Researcher: The target is a polymerase nucleotidyl transferase domain-containing protein from Thermoprotei: MEELRKLPEKLKSYNVRLLIIFGSTARGDYTEESDIDILVVADSFPSDPREAYEIVKREVDPRVEPTCFSTTTYLKKLESGSPFLMETLEDGKVIYADPEFMEKALTILKEVRKKWDRRGKVWEERVSQ

The starting minibinder is: PLSELERELYEAIARLLRAEGLPASADSVEAVLESGEPIEFDPERDAFVVTIGTRRVTFAKNAFKGKNARRFRRFVAAR

A model of the two together, with the target as the first chain:
Amino acid sequence: MEELRKLPEKLKSYNVRLLIIFGSTARGDYTEESDIDILVVADSFPSDPREAYEIVKREVDPRVEPTCFSTTTYLKKLESGSPFLMETLEDGKVIYADPEFMEKALTILKEVRKKWDRRGKVWEERVSQ
Amino acid sequence: PLSELERELYEAIARLLRAEGLPASADSVEAVLESGEPIEFDPERDAFVVTIGTRRVTFAKNAFKGKNARRFRRFVAAR
Repeated sequence: MEELRKLPEKLKSYNVRLLIIFGSTARGDYTEESDIDILVVADSFPSDPREAYEIVKREVDPRVEPTCFSTTTYLKKLESGSPFLMETLEDGKVIYADPEFMEKALTILKEVRKKWDRRGKVWEERVSQ
Repeated sequence: PLSELERELYEAIARLLRAEGLPASADSVEAVLESGEPIEFDPERDAFVVTIGTRRVTFAKNAFKGKNARRFRRFVAAR
């Protein structure tokens, strides 16, 4: 936990906007051998997710598995209704968030939820009212 | 006809639907298999799309773990 709280400072040149723990760790139903899944969103991450992954991977404990987005890509996919991104916002444990970025993300989530119904991991398009 | 990979994926999807309390009876699995509709991937949403009767359900590409996660990754890579 404290190691992850330091990650935005370790990556300050990339300008981290959001850091979320998700998956089984966030729900508290993991085993001791489970990976720790994190979502990291930063302004200057490269668009190639393999490169962004490596940037974060070298700065964290080996059990940590990062999923990385630039802020531009994150907002675009969230607006499109990415189930993964919506689930991390709804279920995840926020470790760090830039307040303005978080407000923008939650506003988008609220609008997208008007279009998509969620039951667990399954999403279905809502019929308009 | 469905490949062995596709059949295994549809069975995993049926289990997911049942686990989430959706109407995923044996009829639902058979409806998916009989429809002939391929499993689709929506890159804008990073979501798999499956048609069951008249319903379209979606889920994240990482909704599965273990061997099913590998099967889905192989399926996407083959497209």

Modeller: All structures and effects discussed here are predicted rather than measured, and real binding may differ.

Researcher: Which way does binding move with the binder mutations L5N, T58M and F59V?

Modeller: Predicted binding improves. On strand 3, Met58 keeps threonine's backbone pairing with target Trp123 and adds packing against target Pro83, Trp116 and Trp123, a nonpolar patch that plausibly suits its flexible side chain. Val59 gains target Val122, while Asn5 makes no steady contact. No mutation earns sole credit, and all three carry forward.

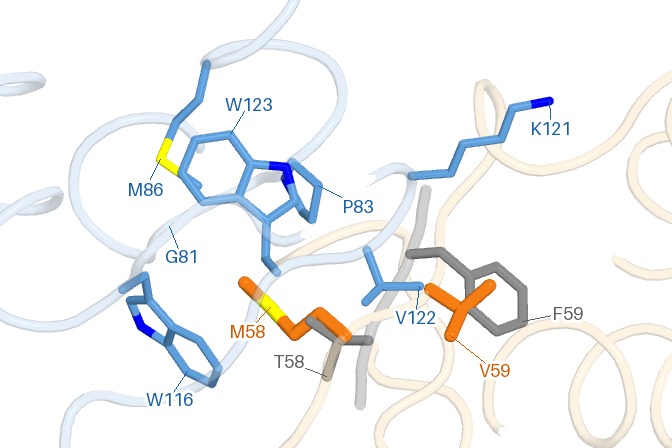
T58M and F59V near target Pro83, Trp116, Val122 and Trp123, with old side chains gray, new ones orange and target residues blue. The close-ups each come from a single predicted structure, whose polar contacts are dashed; the discussion ignores those that don't recur across predictions.

Researcher: Against the best design so far, is the E20Y, P43Y, V59W variant tighter or looser?

Modeller: Looser, by prediction. In helix 1, Tyr20 loses glutamate's hydrogen bonds to target Arg119 and Lys121. Trp59, perhaps too bulky, gives up target Val122, while loop residue Tyr43 preserves the backbone bond to target Lys77.

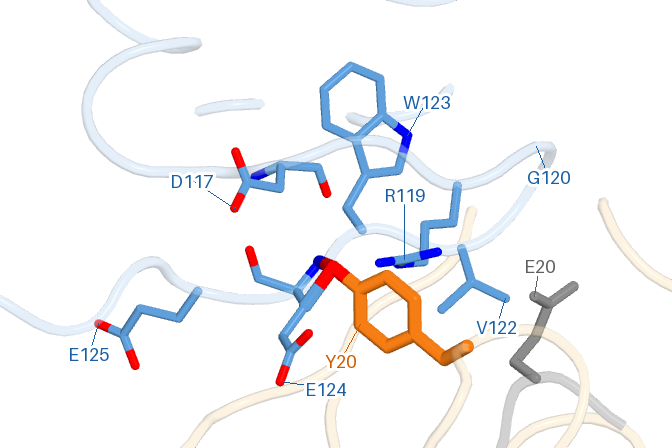
E20Y near target Arg119, Gly120 and Val122.

Researcher: How would you describe the impact of E20L, R45S and R55Y?

Modeller: Strongly negative, the prediction suggests. Leu20's side chain cannot hydrogen-bond to target Lys121, the short loop residue Ser45 loses target Ser80 and Gly81, and Tyr55 on strand 3 forfeits the salt bridge to target Glu124. Any of these losses could matter.

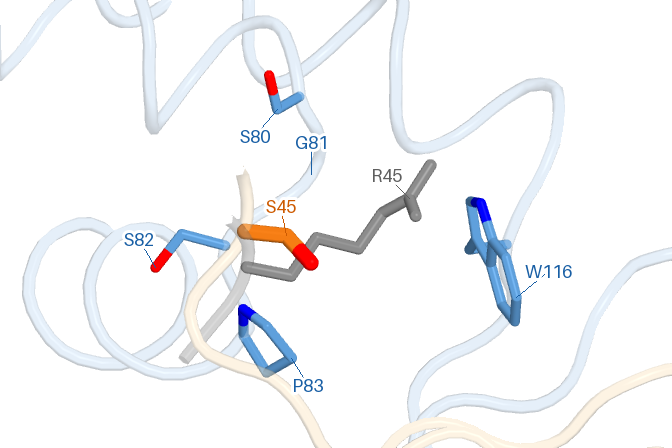
R45S beside target Ser80, Gly81 and Ser82.

Researcher: Summarise the consequence of E20Q with A60D.

Modeller: Predicted binding is essentially unaltered, so neither is kept. Gln20 retains glutamate's hydrogen bonds, suggesting the charge is dispensable. Asp60 on strand 3 still rests on target Pro83, though near the like charge of target Glu87.

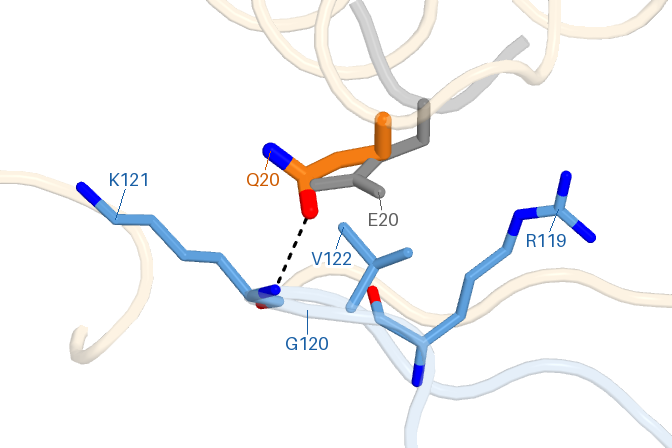
E20Q alongside target Arg119, Lys121 and Val122.

Researcher: How would E20W and V57M change the interaction?

Modeller: They are expected to weaken it greatly. Trp20 trades hydrogen bonds for packing on target Lys121, and binder Leu16 loses target Lys121 and Val122, so the large ring may displace helix 1. Met57 on strand 3 keeps valine's contact with target Val122.

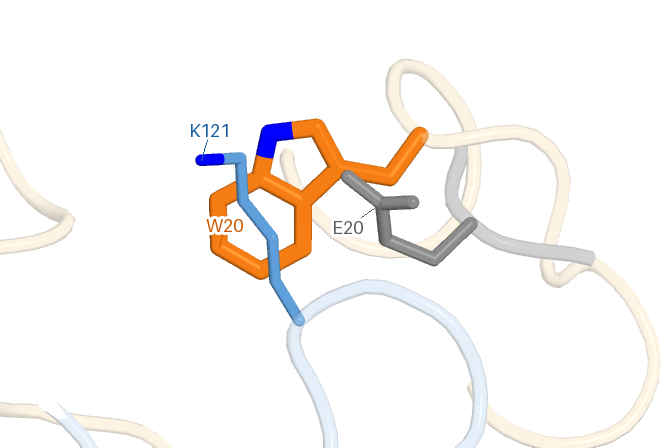
E20W near target Lys121, with the old binder laid onto the new pose.

Researcher: Are E44N, R45Y and M58I harmful or helpful?

Modeller: Very harmful, as modelled. They replace binder Arg45, which held target Ser80 and Gly81, the well-packed Met58, and the peripheral Glu44. The variant cannot be placed reliably, so its contacts offer no explanation.

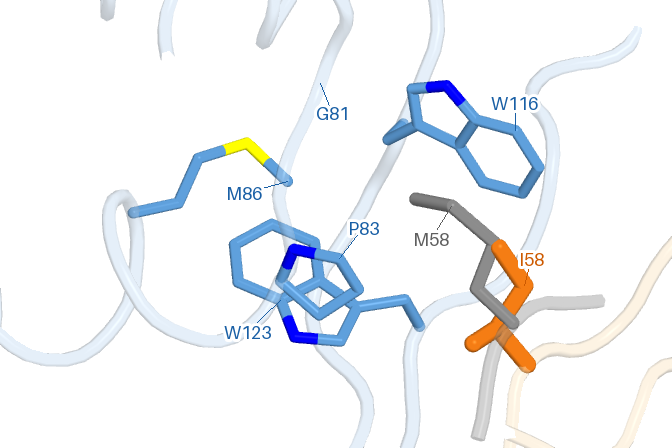
M58I with target Pro83, Trp116 and Trp123.

Researcher: In which direction do E20Y, R55L and M58Y take binding?

Modeller: Computed binding deteriorates sharply. Leu55 loses the salt bridge to target Glu124, and Tyr58 keeps its backbone pairing with target Trp123 but stops packing against it. Tyr20 spreads over target Arg119 through Val122 without the Lys121 hydrogen bond. That broader contact apparently cannot compensate.

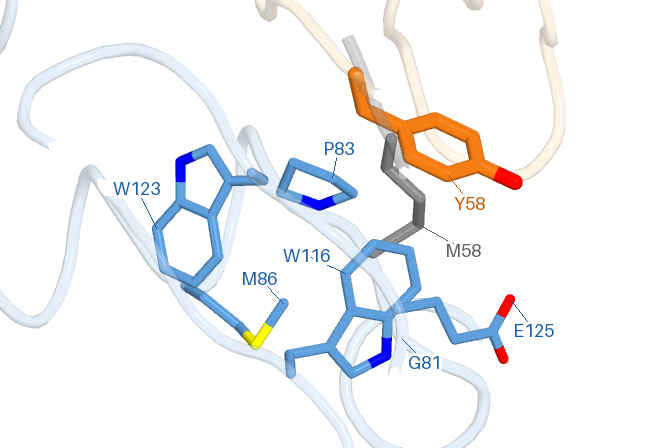
M58Y among target Pro83, Trp116 and Trp123.

Researcher: Do A47W and A60M give a tighter or looser binder?

Modeller: Much looser, by prediction. Both alanines, on strands 2 and 3, sit against target Pro83. Large replacements may not fit together there, though the new pose is too uncertain to tell.

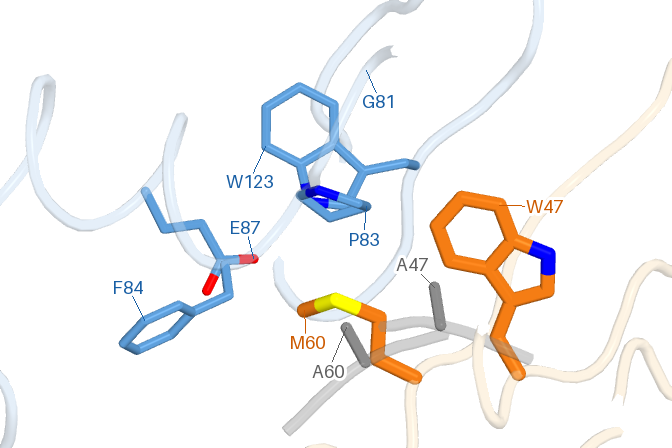
A60M and A47W around target Pro83, Phe84 and Glu87.

Researcher: What impact do R55K, V57H and A60I have?

Modeller: Negative, according to the prediction. Lys55 keeps the salt bridge to target Glu124, His57 adds a hydrogen bond to it, and Ile60 reaches target Phe84 and Glu87. Losses elsewhere may outweigh these gains, including binder Asp46's salt bridge with target Lys77.

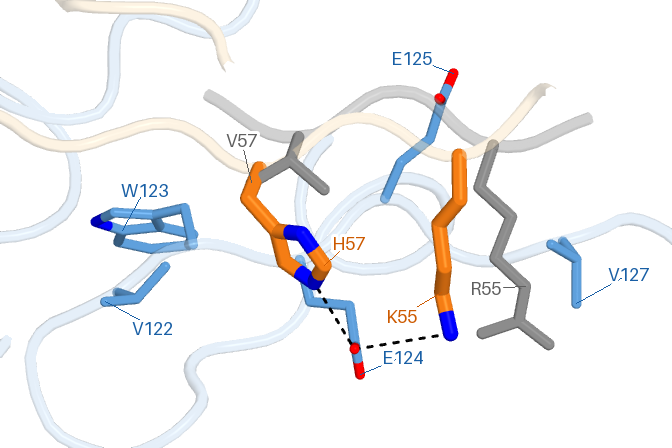
V57H and R55K facing target Val122, Glu124 and Val127.

Researcher: Sum up the consequence of E8Q and E44I.

Modeller: Enhanced binding is predicted, and both carry forward. Binder Glu44 only grazes the target, whereas Ile44 makes a backbone hydrogen bond to target Lys77, perhaps because the loop settles differently. Gln8 in helix 1 has no steady contact. Elsewhere, binder Ser25 gains a bond to target Glu124 while binder Glu20 loses its hydrogen bonds, so the cause is uncertain.

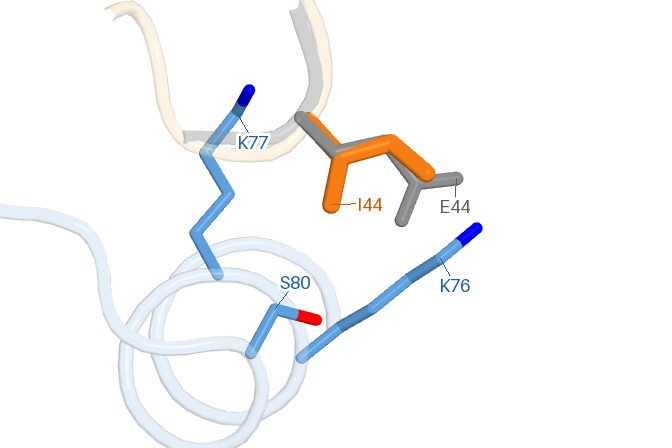
E44I beside target Lys76, Lys77 and Ser80.

Researcher: What would V57L and V59F do to the interaction?

Modeller: They are expected to weaken it greatly. Leu57 touches target Glu124 as valine does, Phe59 loses target Val122, and binder Ser25 loses its new bond. Both mutations remove beta-branched residues, which generally favor strands, but this step cannot separate them.

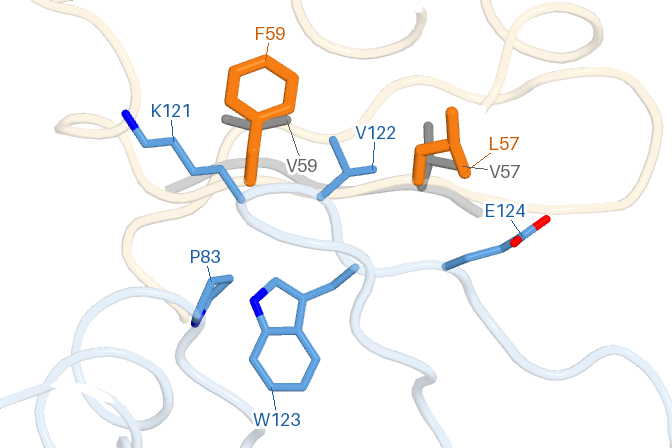
V57L and V59F near target Pro83, Val122 and Glu124.

Researcher: Do L16Y, P43Q and N62V harm or help the complex?

Modeller: They harm it considerably, as modelled. Tyr16 in helix 1 keeps target Val122 but loses Lys121, as does binder Ala63's backbone. In the loops, Gln43 and Val62 retain target Lys77 and Phe84 respectively, so the trouble may lie around target Lys121.

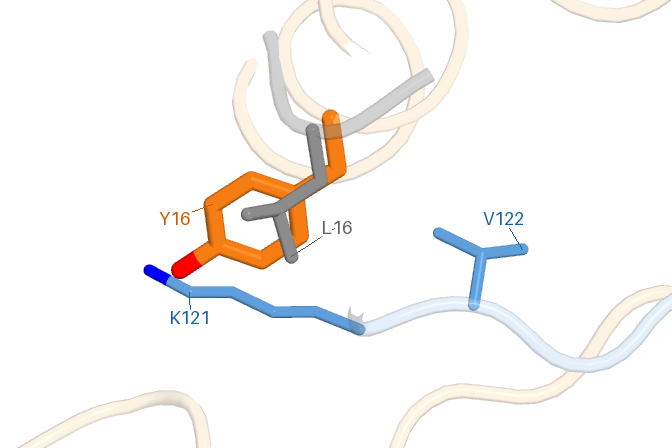
L16Y next to target Lys121 and Val122.

Researcher: Which way does binding go with I44K and R45K?

Modeller: Predicted binding deteriorates. Lys45 reproduces arginine's contacts, but Lys44 loses the backbone bond to target Lys77. Positive charge may be unwelcome beside that lysine.

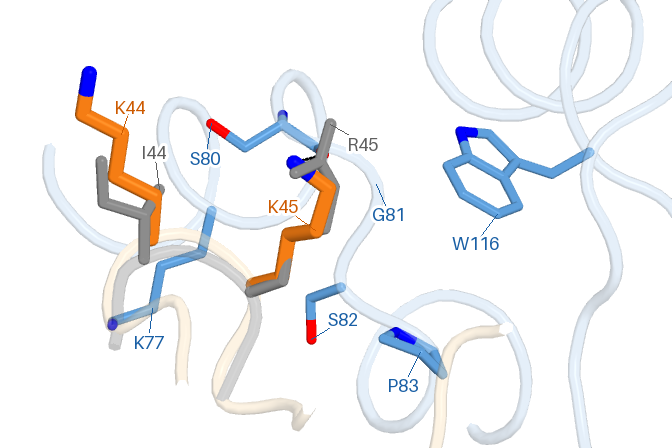
R45K and I44K near target Lys77, Ser80 and Gly81.

Researcher: Is the A31R, I44E variant tighter or looser?

Modeller: Looser, as computed. Position 31 in helix 2 makes no steady contact either way. Glu44 leans on target Ser80 but loses the Lys77 bond, and binder Arg45 loses target Ser82. Since either charge at 44 accompanies a setback, loop shape seems likelier than simple repulsion.

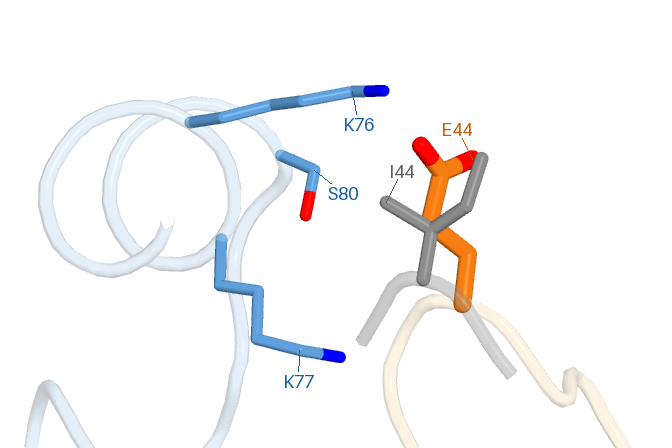
I44E beside target Lys76, Lys77 and Ser80.

Researcher: How would you describe the impact of L17Y and L22R?

Modeller: Strongly negative, the prediction suggests. Binder Leu17 in helix 1 and Leu22 in the following loop touch target Val122 and Arg119 respectively, and neither replacement holds a contact. Binder Asn5, Gln8 and Ala12 engage instead, suggesting the helix shifts.

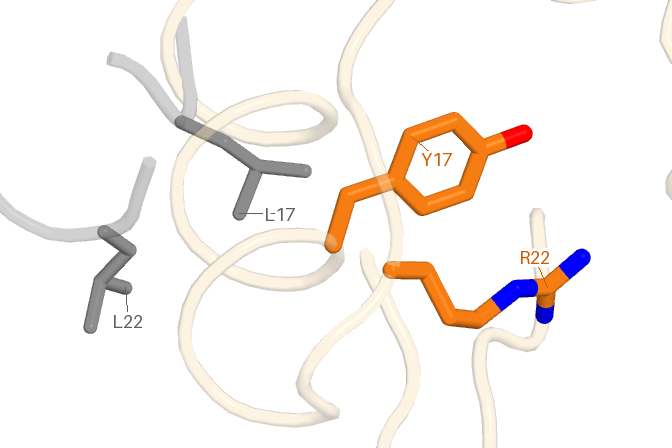
L22R and L17Y, with the old binder laid onto the new pose and no target residue close enough to draw.

Researcher: Summarise the consequence of Q8E, L22K and V57I.

Modeller: Enhanced binding is predicted, and all three carry forward. The restored Glu8 hydrogen-bonds to target Lys121's backbone, and Ile57, still beta-branched, reaches target Val122 as well as Glu124. Lys22 gives up target Arg119. Helix 1 again seems to shift, with binder Ala12 and Arg15 engaging in place of Leu16 and Leu17, so such a shift need not be costly.

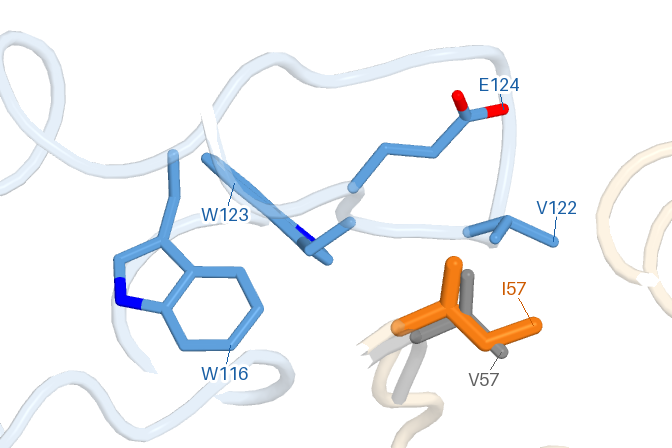
V57I facing target Val122, Trp123 and Glu124.

Researcher: How would N5P, D27E and V59F change the interaction?

Modeller: They likely wouldn't, by prediction, and none is kept. Pro5 settles against target Lys121, Glu27 in helix 2 makes no steady contact, and Phe59 again loses target Val122. Binder Leu9 picks up that residue, possibly compensating.

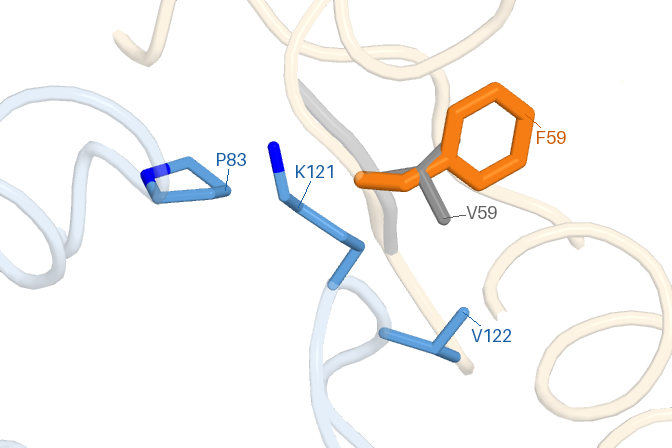
V59F near target Pro83, Lys121 and Val122.

Researcher: Which design is best overall?

Modeller: The one carrying L5N, L22K, E44I, V57I, T58M and F59V. It has a confidently modelled interface and is predicted to bind far better than the start: PLSENERELYEAIARLLRAEGKPASADSVEAVLESGEPIEFDPIRDAFVVTIGTRRIMVAKNAFKGKNARRFRRFVAAR

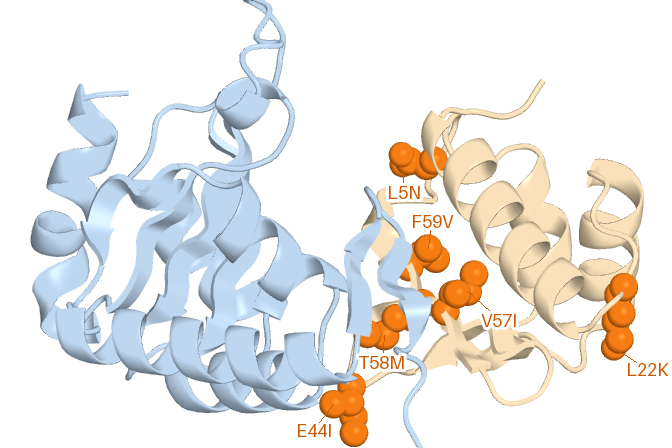
The final complex, with the target pale blue, the binder pale orange and side chains that differ from the start as orange spheres.

Researcher: What does this target want from a binder?

Modeller: The predictions favor a strand whose backbone pairs with target Trp123 and Glu125, through binder Met58 and Arg56. Flexible, nonpolar Met58 covers target Pro83, Trp116 and Trp123, while beta-branched Ile57 and Val59 meet target Val122. Binder arginines at 15, 55 and 56 complement the acidic target Glu124 and Glu125.

They also favor a binder loop with Ile44, a long basic residue at 45 and the adjoining Asp46, holding target Lys77 and Ser80 through Ser82. Small residues at binder 47 and 60 suit target Pro83, and helix 1 offers Glu8 and Ala12 to target Lys121 and Val122.

They disfavor aromatics at binder 16, 17 and 20, bulk at both 47 and 60, charge at 44 and losing the positive charge at 55. Every step combines mutations, so each preference remains an inference.